# Designing an antibody Fv against a Nippostrongylus brasiliensis CUB domain-containing protein

Target sequence: MQSLAVRVGYGNSMRDDFDLCHYWIKAQPGKKVQVTIRQISYGYGIDGCVFGGVELKPAKNATTPGYRFCNHNDKEKVITSEGELMPVTVFGRASVMQTILMYKAI

Starting binder: VH: EVKLVESGGGLVKPGGSLKLSCAASGFTLSSYYMSWVRQTADKRLEWVASISNGGYTYYSGSVKGRFTISRDIARNILYLQMSSLRSEDTAMYYCARDEYRLFALDHWGQGTLVTVSS VL: DVVVTQTPLSLPVSLGDQASISCRSSEVMRDPDGNALIEWYLQKPGQSPKLLIYKASNRYPGVPDRFSGSGSGTDFTLKISRVEAEDLGVYYCFDANLESAKFGGGTKLEIK

Computed backbone of the complex, before any changes:
């Protein structure tokens, strides 16, 4: 079990462009990635995460939409990849958002 | 120059309440995470509570439900409302700035002493 | 529940000695670049703590280069290459675990 701690966003004003963190979690061949949302800031859980959130893309097909999470009630949700790769994007354009993901190969 | 000045400490009986203040200058609270950290007589340090630049709060298990961290952005003041105080809460209380890119407490005040005693 | 164990509790030295302080944390969080969220603070007598090292190995601006941090996994070390009188005090490691932040018990660096 490993952790990823991310802070994205801006200090005292909203911007039109997102502050982004891209990260690829990769398991050994033949294994999948299981991600648990341990912590996510709330207040961004409106209108499809337009102010910020976390995107997880468990599907093998890159054109398949990912899952977006931006509400503190998404805490403890578990997402498992179809293959050995779980692309993660943490994004924010308002105040700094803190996100903690826990992950392991299964 | 970044400066943090705590106040509001004193002697209080068990079960009592006290509100600590931390006046910040040289930066705005809306741009940083802020934390309260306490130090007991045996010199142990304990994280107490934090508030994000957006106002989200976090508490250690030892104080959750009894303490409330808050702030007045217009006056640039951080607060710690303490209730149901116990003798174990006796400590020097520091406020500290959390530089969010470093995940670290890069500036600390001088502290204010809280004594909980019969 | 994060457990942070710091050793030794007391470290007597002569001026000019090298000093080494160990910190172990049961759970270490990392940023996207792989940096452990482990910090070192110094509290000199009569003062509040001051940040020395962040993200395990980075010196905060103004910290002398005789201080170095290192570590991997759950085990971290602070080294002082040549102890000076101004280095005396209590050193704390800190696991900036964002839900359960914990300080180590401290190491008092003192003159032999």
């Amino acid at each position: 079990m490993q952790s990823l701690a991310v802070r994205v966003g801006y200090g005292n004003s909203m911007r039109d462009d997102f502050d982004l963190c891209h990260y690829w979690i990769k398991a050994q061949p033949g294994k999948k990635v299981q991600v648990t949302i341990r912590q996510i800031s709330y207040g961004y859980g409106i209108d499809g995460c337009v102010f910020g959130g976390v995107e997880l893309k468990p599907a093998k097909n890159a054109t398949t939409p990912g899952y977006r999470f931006c509400n503190h009630n998404d805490k403890e949700k578990v997402i498992t990849s179809e293959g050995e790769l779980m692309p993660v994007t943490v994004f924010g354009r308002a105040s700094v958002m803190q996100t903690i993901l826990m992950y392991k190969a299964i | 120059e970044v400066k943090l000045v705590e106040s509001g400490g004193g002697l209080v009986k068990p079960g009592g309440s006290l509100k600590l203040s931390c006046a910040a200058s040289g930066f705005t609270l809306s741009s940083y995470y802020m934390s309260w950290v306490r130090q007991t007589a045996d010199k142990r340090l304990e994280w107490v509570a934090s508030i994000s630049n957006g106002g989200y709060t976090y508490y250690s298990g030892s104080v959750k439900g009894r303490f409330t961290i808050s702030r007045d952005i217009a006056r640039n003041i951080l607060y710690l409302q303490m209730s149901s105080l116990r003798s174990e809460d006796t400590a020097m209380y520091y406020c500290a700035r959390d530089e969010y890119r470093l995940f670290a407490l890069d500036h600390w005040g001088q502290g204010t002493l809280v004594t909980v005693s019969s | 529940d994060v457990v942070v164990t710091q050793t030794p509790l007391s470290l007597p030295v002569s001026l000019g000695d090298q000093a080494s302080i160990s910190c172990r944390s049961s759970e270490v969080m990392r940023d996207p670049d792989g940096n452990a969220l482990i910090e070192w603070y110094l509290q000199k007598p009569g003062q509040s703590p001051k940040l020395l090292i962040y993200k395990a190995s980075n010196r905060y601006p103004g910290v002398p280069d005789r201080f170095s941090g290192s570590g991997s996994g759950t085990d971290f070390t602070l080294k002082i290459s040549r102890v000076e009188a101004e280095d005396l005090g209590v050193y704390y490691c800190f696991d900036a675990n964002l839900e359960s932040a914990k300080f180590g018990g401290g190491t008092k660096l003192e003159i032999k």

Binder residues carry the prefix H: (heavy chain) or L: (light chain) and are numbered sequentially along each chain. Unprefixed residues belong to the target.

The site comprised the target strand from S3 to R7, neighboring strand residues such as R38, Q39, Q98 and I100, and loops bearing Y10, G11, S95 and V96. The heavy chain gathered around R7 and V96, while the light chain ran along the strand and reached R38 and I100.

Every structure and effect here was computed, and none was confirmed by experiment. Each step modified the incumbent, the best design so far, and was compared with it.

## Step 1: H:D98Y/H:Y100F

In CDR-H3, H:D98 formed a salt bridge with R7, while H:Y100 hydrogen-bonded to R7 through its backbone and lay against R7 and V96. Replacing them with tyrosine and phenylalanine ranked far worse, and the complex could not be modelled reliably. Removing the arginine's charge partner was a plausible cause, although the substitutions were not separated.

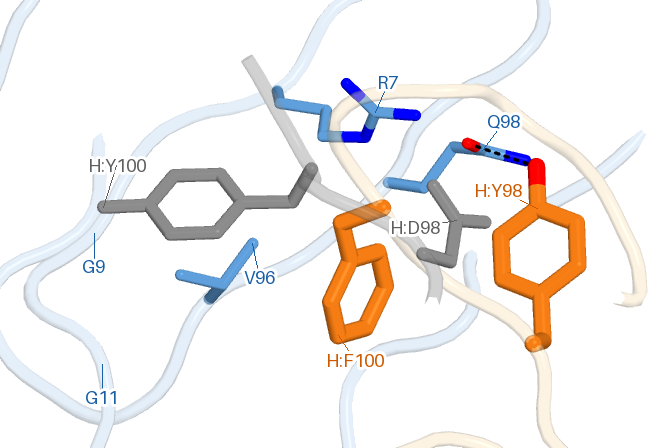
H:D98Y/H:Y100F near R7, V96 and Q98, with old side chains in gray, new ones in orange and target residues in blue. Throughout, dashed lines are the polar contacts of just the one model drawn; the description keeps to bonds found in a majority of the models.

## Step 2: L:P32I

L:P32, in CDR-L1, rested on L4, V6 and C21. With isoleucine there, predicted affinity decreased and the binder's placement became uncertain. Isoleucine is also nonpolar, so proline's compact ring or its restraint on the backbone probably mattered.

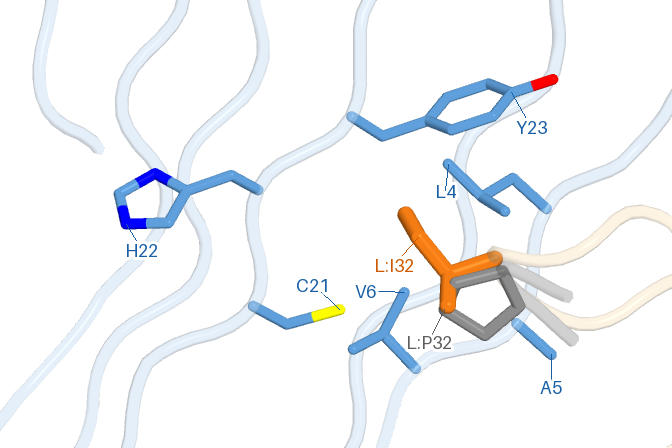
L:P32I with L4, V6, C21 and Y23.

## Step 3: L:V28L

L:V28, in the same loop, hydrogen-bonded to S3 through its backbone. Leucine left the ranking essentially unchanged and was not kept. It only grazed S3, but L:M29 now packed there and L:R30 paired with the S3 backbone, perhaps compensating.

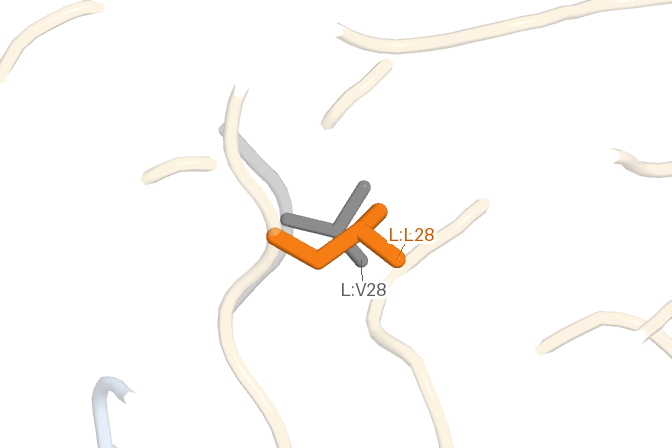
L:V28L, with no target residue near enough to be drawn.

## Step 4: H:S31V

H:S31 of CDR-H1 lightly brushed G11 and N12. Valine was computed to be neutral, so serine stayed. The valine packed on G11 and H:Y58 met S41, but these peripheral contacts apparently added little.

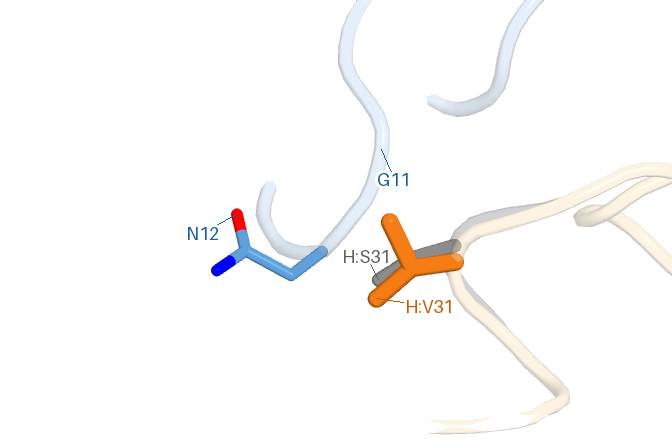
H:S31V beside G11 and N12.

## Step 5: H:N53R/L:M29Y

H:N53 of CDR-H2 hydrogen-bonded to the backbone of Y10, G11 and V96 and contacted S95 and V96. L:M29 lay on A5 and I100. Introducing arginine and tyrosine was computed to be strongly unfavorable, and no dependable binding mode emerged. Either bulkier residue could have crowded a close-fitting site.

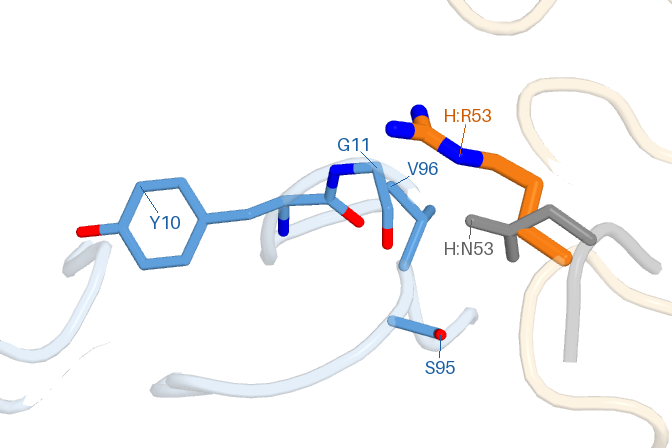
H:N53R with Y10, G11, S95 and V96.

## Step 6: H:Y100K/H:F103Y

H:Y100 covered R7 and V96, and its CDR-H3 neighbor H:F103 covered A5 and R7. The lysine and tyrosine pair ranked worse.

H:K100 retained the packing and added a salt bridge with D19 and a hydrogen bond to the G9 backbone, while H:Y103 bonded to the backbone of A5 and R7. However, the backbone bond from H:100 to R7 disappeared, as did H:Y33's packing on R7. The new polar contacts may not have repaid the cost of shedding water and disturbing the aromatic surroundings of R7.

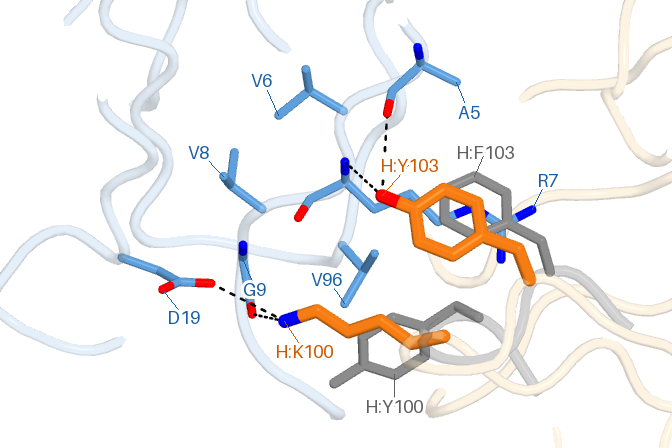
H:Y100K/H:F103Y with A5, R7, G9, D19 and V96.

## Step 7: H:S52L

H:S52, in CDR-H2, had no consistent contact with the target. Leucine increased predicted affinity, and this design became the incumbent.

H:L52 reached S41, H:Y58 hydrogen-bonded to Q39, and L:M29 and L:R30 engaged S3. Meanwhile H:Y33 slipped off V96 and H:Y100 stopped packing on R7. The larger side chain may have filled a gap, though the scattered changes also suggested a resettling of the whole interface.

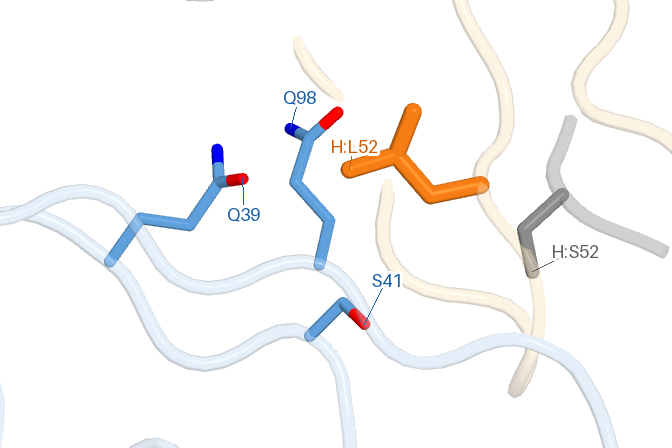
H:S52L near Q39, S41 and Q98.

## Step 8: L:E99R

L:E99, in CDR-L3, lay against R38 and formed a salt bridge with it. Reversing the charge was computed to be unfavorable. The arginine still contacted R38 and bonded to its backbone, but it probably traded attraction for repulsion between like charges.

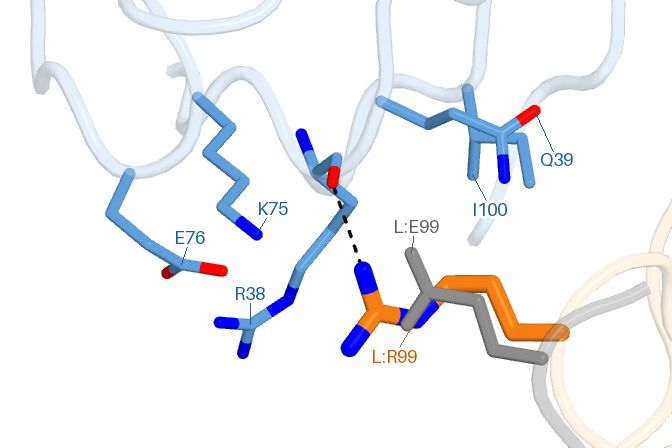
L:E99R with R38, Q39, K75 and I100.

## Step 9: H:Y56R

In the incumbent, H:Y56 of CDR-H2 leaned on H72. Changing it to arginine lowered predicted affinity. H:R56 touched S41 and H72 and hydrogen-bonded to the latter, but L:L98 lost Q98 and I100, and L:E99 no longer packed on R38. The local gain may have come at the expense of CDR-L3's fit.

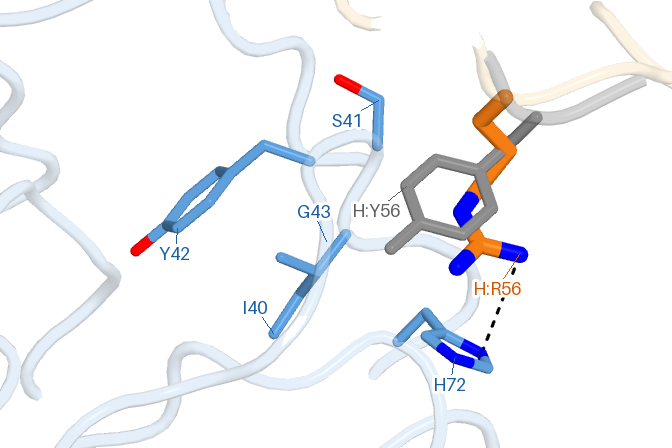
H:Y56R with S41, Y42, G43 and H72.

## Step 10: H:F103K

H:F103 now spanned A5, V6 and R7. Lysine ranked far worse, leaving no trustworthy model of the complex. It removed a broad nonpolar face and would have put positive charge near R7, both likely liabilities. The tyrosine of step 6, still aromatic, had at least preserved packing on this strand.

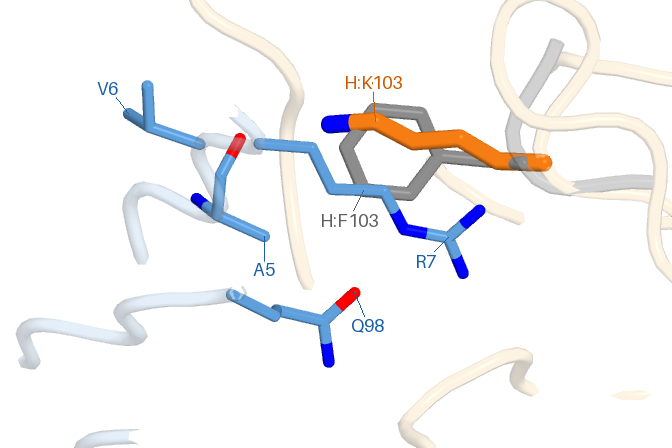
H:F103K with A5, V6, R7 and Q98.

## Step 11: H:N53L/H:Y100F

By this stage H:N53 only skimmed S95 and V96, while H:Y100 contacted V96 and kept its backbone bond to R7. With leucine and phenylalanine in their places, predicted affinity decreased.

H:L53 packed on S95 and V96, and H:F100 held R7 and V96, but light-chain contacts with S3 and packing on R38 were lost. The local contacts did not explain the decline, and neither substitution was isolated. Still, H:F100 was compatible with a defined complex here, which pointed toward H:D98Y as the main problem in step 1.

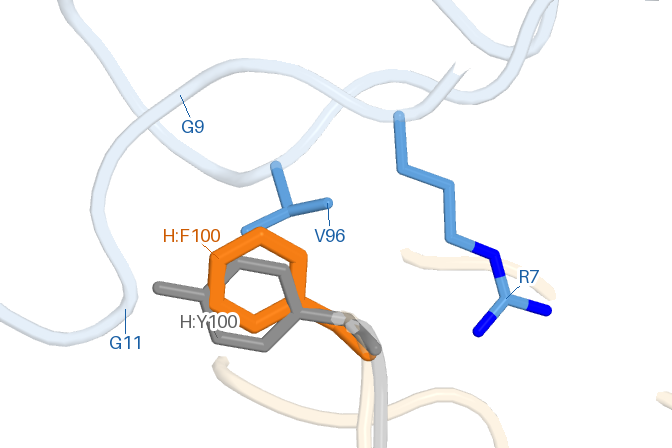
H:Y100F with R7, G9, G11 and V96.

## Step 12: H:Y33F

H:Y33, in CDR-H1, lay on R7 and Q98 and hydrogen-bonded to the Q98 backbone. Removing its hydroxyl was computed to be favorable, and H:Y33F joined H:S52L in the incumbent.

The phenylalanine packed on R7 and V96. H:Y100 regained its packing on R7, H:N53 bonded to the Y10 backbone and L:E99 to Q39, although several contacts vanished, including that of H:L52 with S41. Freed of a hydroxyl that needed a partner, the ring may have settled better against nonpolar V96.

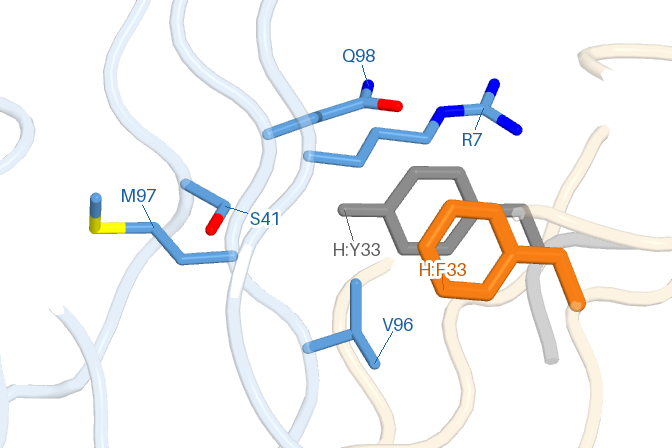
H:Y33F with R7, V96 and Q98.

## Step 13: H:S30Q

H:S30 of CDR-H1 made only glancing contact with G11. Glutamine had no appreciable effect on predicted affinity and was not retained. It remained marginal to G11 and N12, probably mostly in solvent, while H:Y56 and H:Y58 rearranged their contacts without evident benefit.

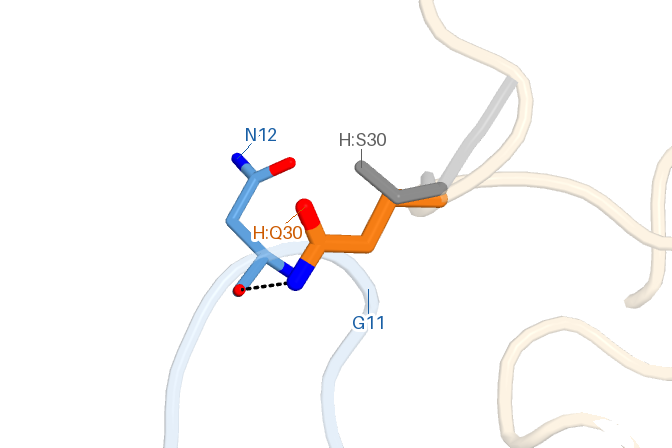
H:S30Q beside G11 and N12.

## Step 14: L:R30I/L:A101P

L:R30 paired backbone to backbone with S3 and A5, whereas L:A101 of CDR-L3 had no lasting target contact. The design with isoleucine and proline ranked better, and both were carried forward.

L:I30 kept the pairing and added packing on Q2 and L4, while L:P101 stayed off the target. L:M29 gained S3, L:L98 gained A5, and the L:E99 salt bridge with R38 returned, though a few hydrogen bonds elsewhere were lost. Branched isoleucine suits an extended strand, and proline may have stiffened CDR-L3, but their contributions could not be separated.

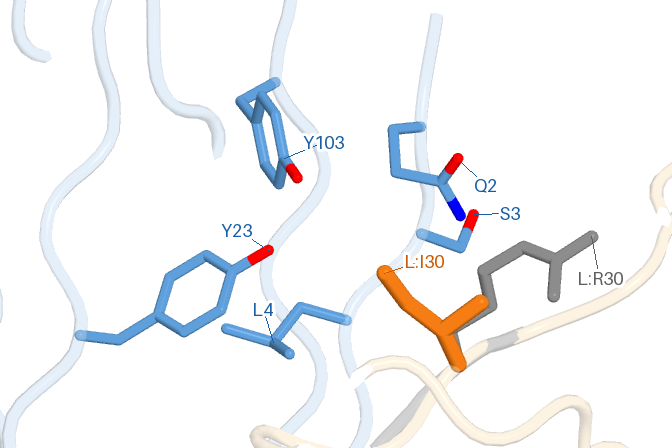
L:R30I with Q2, S3, L4 and Y23.

## Step 15: L:L37V/L:L98D

L:L37 of CDR-L1 just reached A5, and L:L98 of CDR-L3 sat against A5, Q98 and I100. Substituting valine and aspartate decreased predicted affinity. L:V37 lost touch with the target and L:D98 retained only I100, while L:E99 left I100 and gained a salt bridge with K75. A short, charged side chain probably suited this largely nonpolar patch poorly, though the valine may also have contributed.

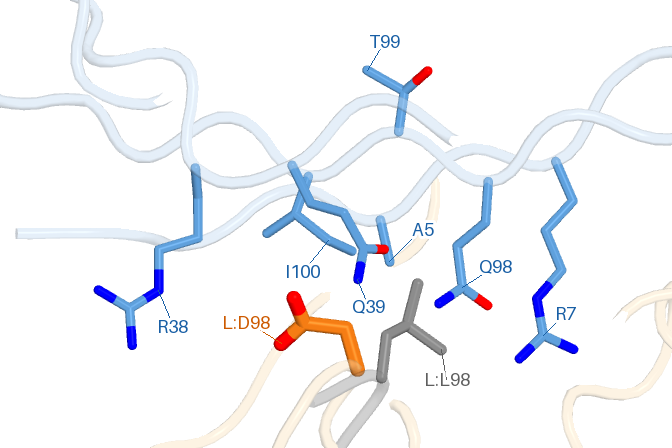
L:L98D with A5, R38, Q98 and I100.

## Step 16: L:D31Y/L:L98T

L:D31 of CDR-L1 lay at the fringe of L4 and A5, and L:L98 again contacted A5, Q98 and I100. Tyrosine and threonine together were computed to be strongly unfavorable. L:Y31 remained at the fringe, L:P32 picked up Y23, and L:T98 kept only Q98. As in step 15, shortening the leucine uncovered nonpolar surface, but removing the aspartate might also have disturbed the shape of CDR-L1.

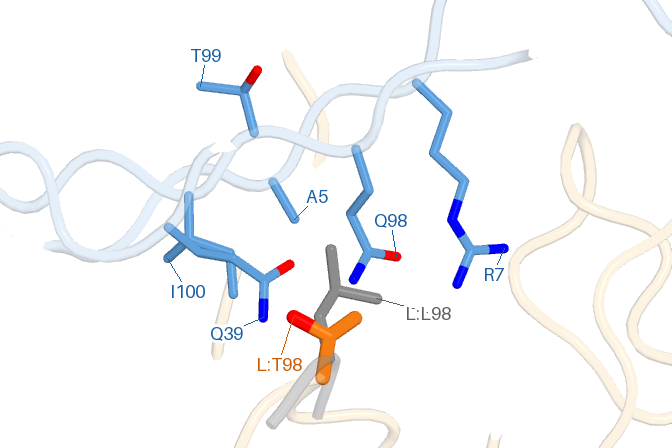
L:L98T with A5, Q98 and I100.

## The resulting design

The overall best design came from step 14 and carried H:Y33F/H:S52L/L:R30I/L:A101P. It ranked far better than the start, with a confidently predicted interface.

Final binder: VH: EVKLVESGGGLVKPGGSLKLSCAASGFTLSSYFMSWVRQTADKRLEWVASILNGGYTYYSGSVKGRFTISRDIARNILYLQMSSLRSEDTAMYYCARDEYRLFALDHWGQGTLVTVSS VL: DVVVTQTPLSLPVSLGDQASISCRSSEVMIDPDGNALIEWYLQKPGQSPKLLIYKASNRYPGVPDRFSGSGSGTDFTLKISRVEAEDLGVYYCFDANLESPKFGGGTKLEIK

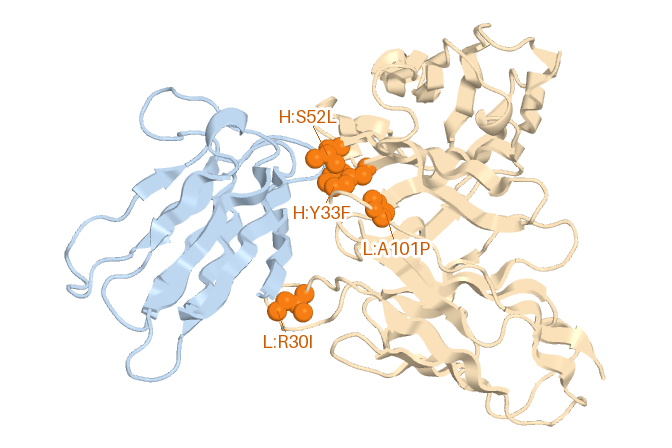
The whole final complex, with the target in pale blue, the binder in pale orange and side chains that differ from the start as orange spheres.

## What this target wanted from a binder

Around R7 and V96, the predictions favored aromatic rings at H:33, H:100 and H:103, with phenylalanine preferred over tyrosine at H:33. They also supported keeping H:D98, the original salt-bridge partner of R7, and H:N53, which bonded to the Y10 and V96 backbone, although both were changed only in pairs. Leucine was favored at H:52 despite making no steady final contact, and tyrosine outranked arginine at H:56.

Along the strand from Q2 to V6, the best-ranked arrangement combined backbone pairing at L:I30 with nonpolar packing by L:M29, L:I30 and L:P32. Nearby, the predictions favored leucine at L:98 over A5 and I100, and an acidic L:99 facing R38. The substitutions tried at H:30, H:31 and L:28 made little difference.

The predictions argued against positive charge near R7 or R38, replacing L:P32, and short polar residues at L:98. Extra hydrogen bonds or salt bridges did not improve the ranking when established packing was lost along with them.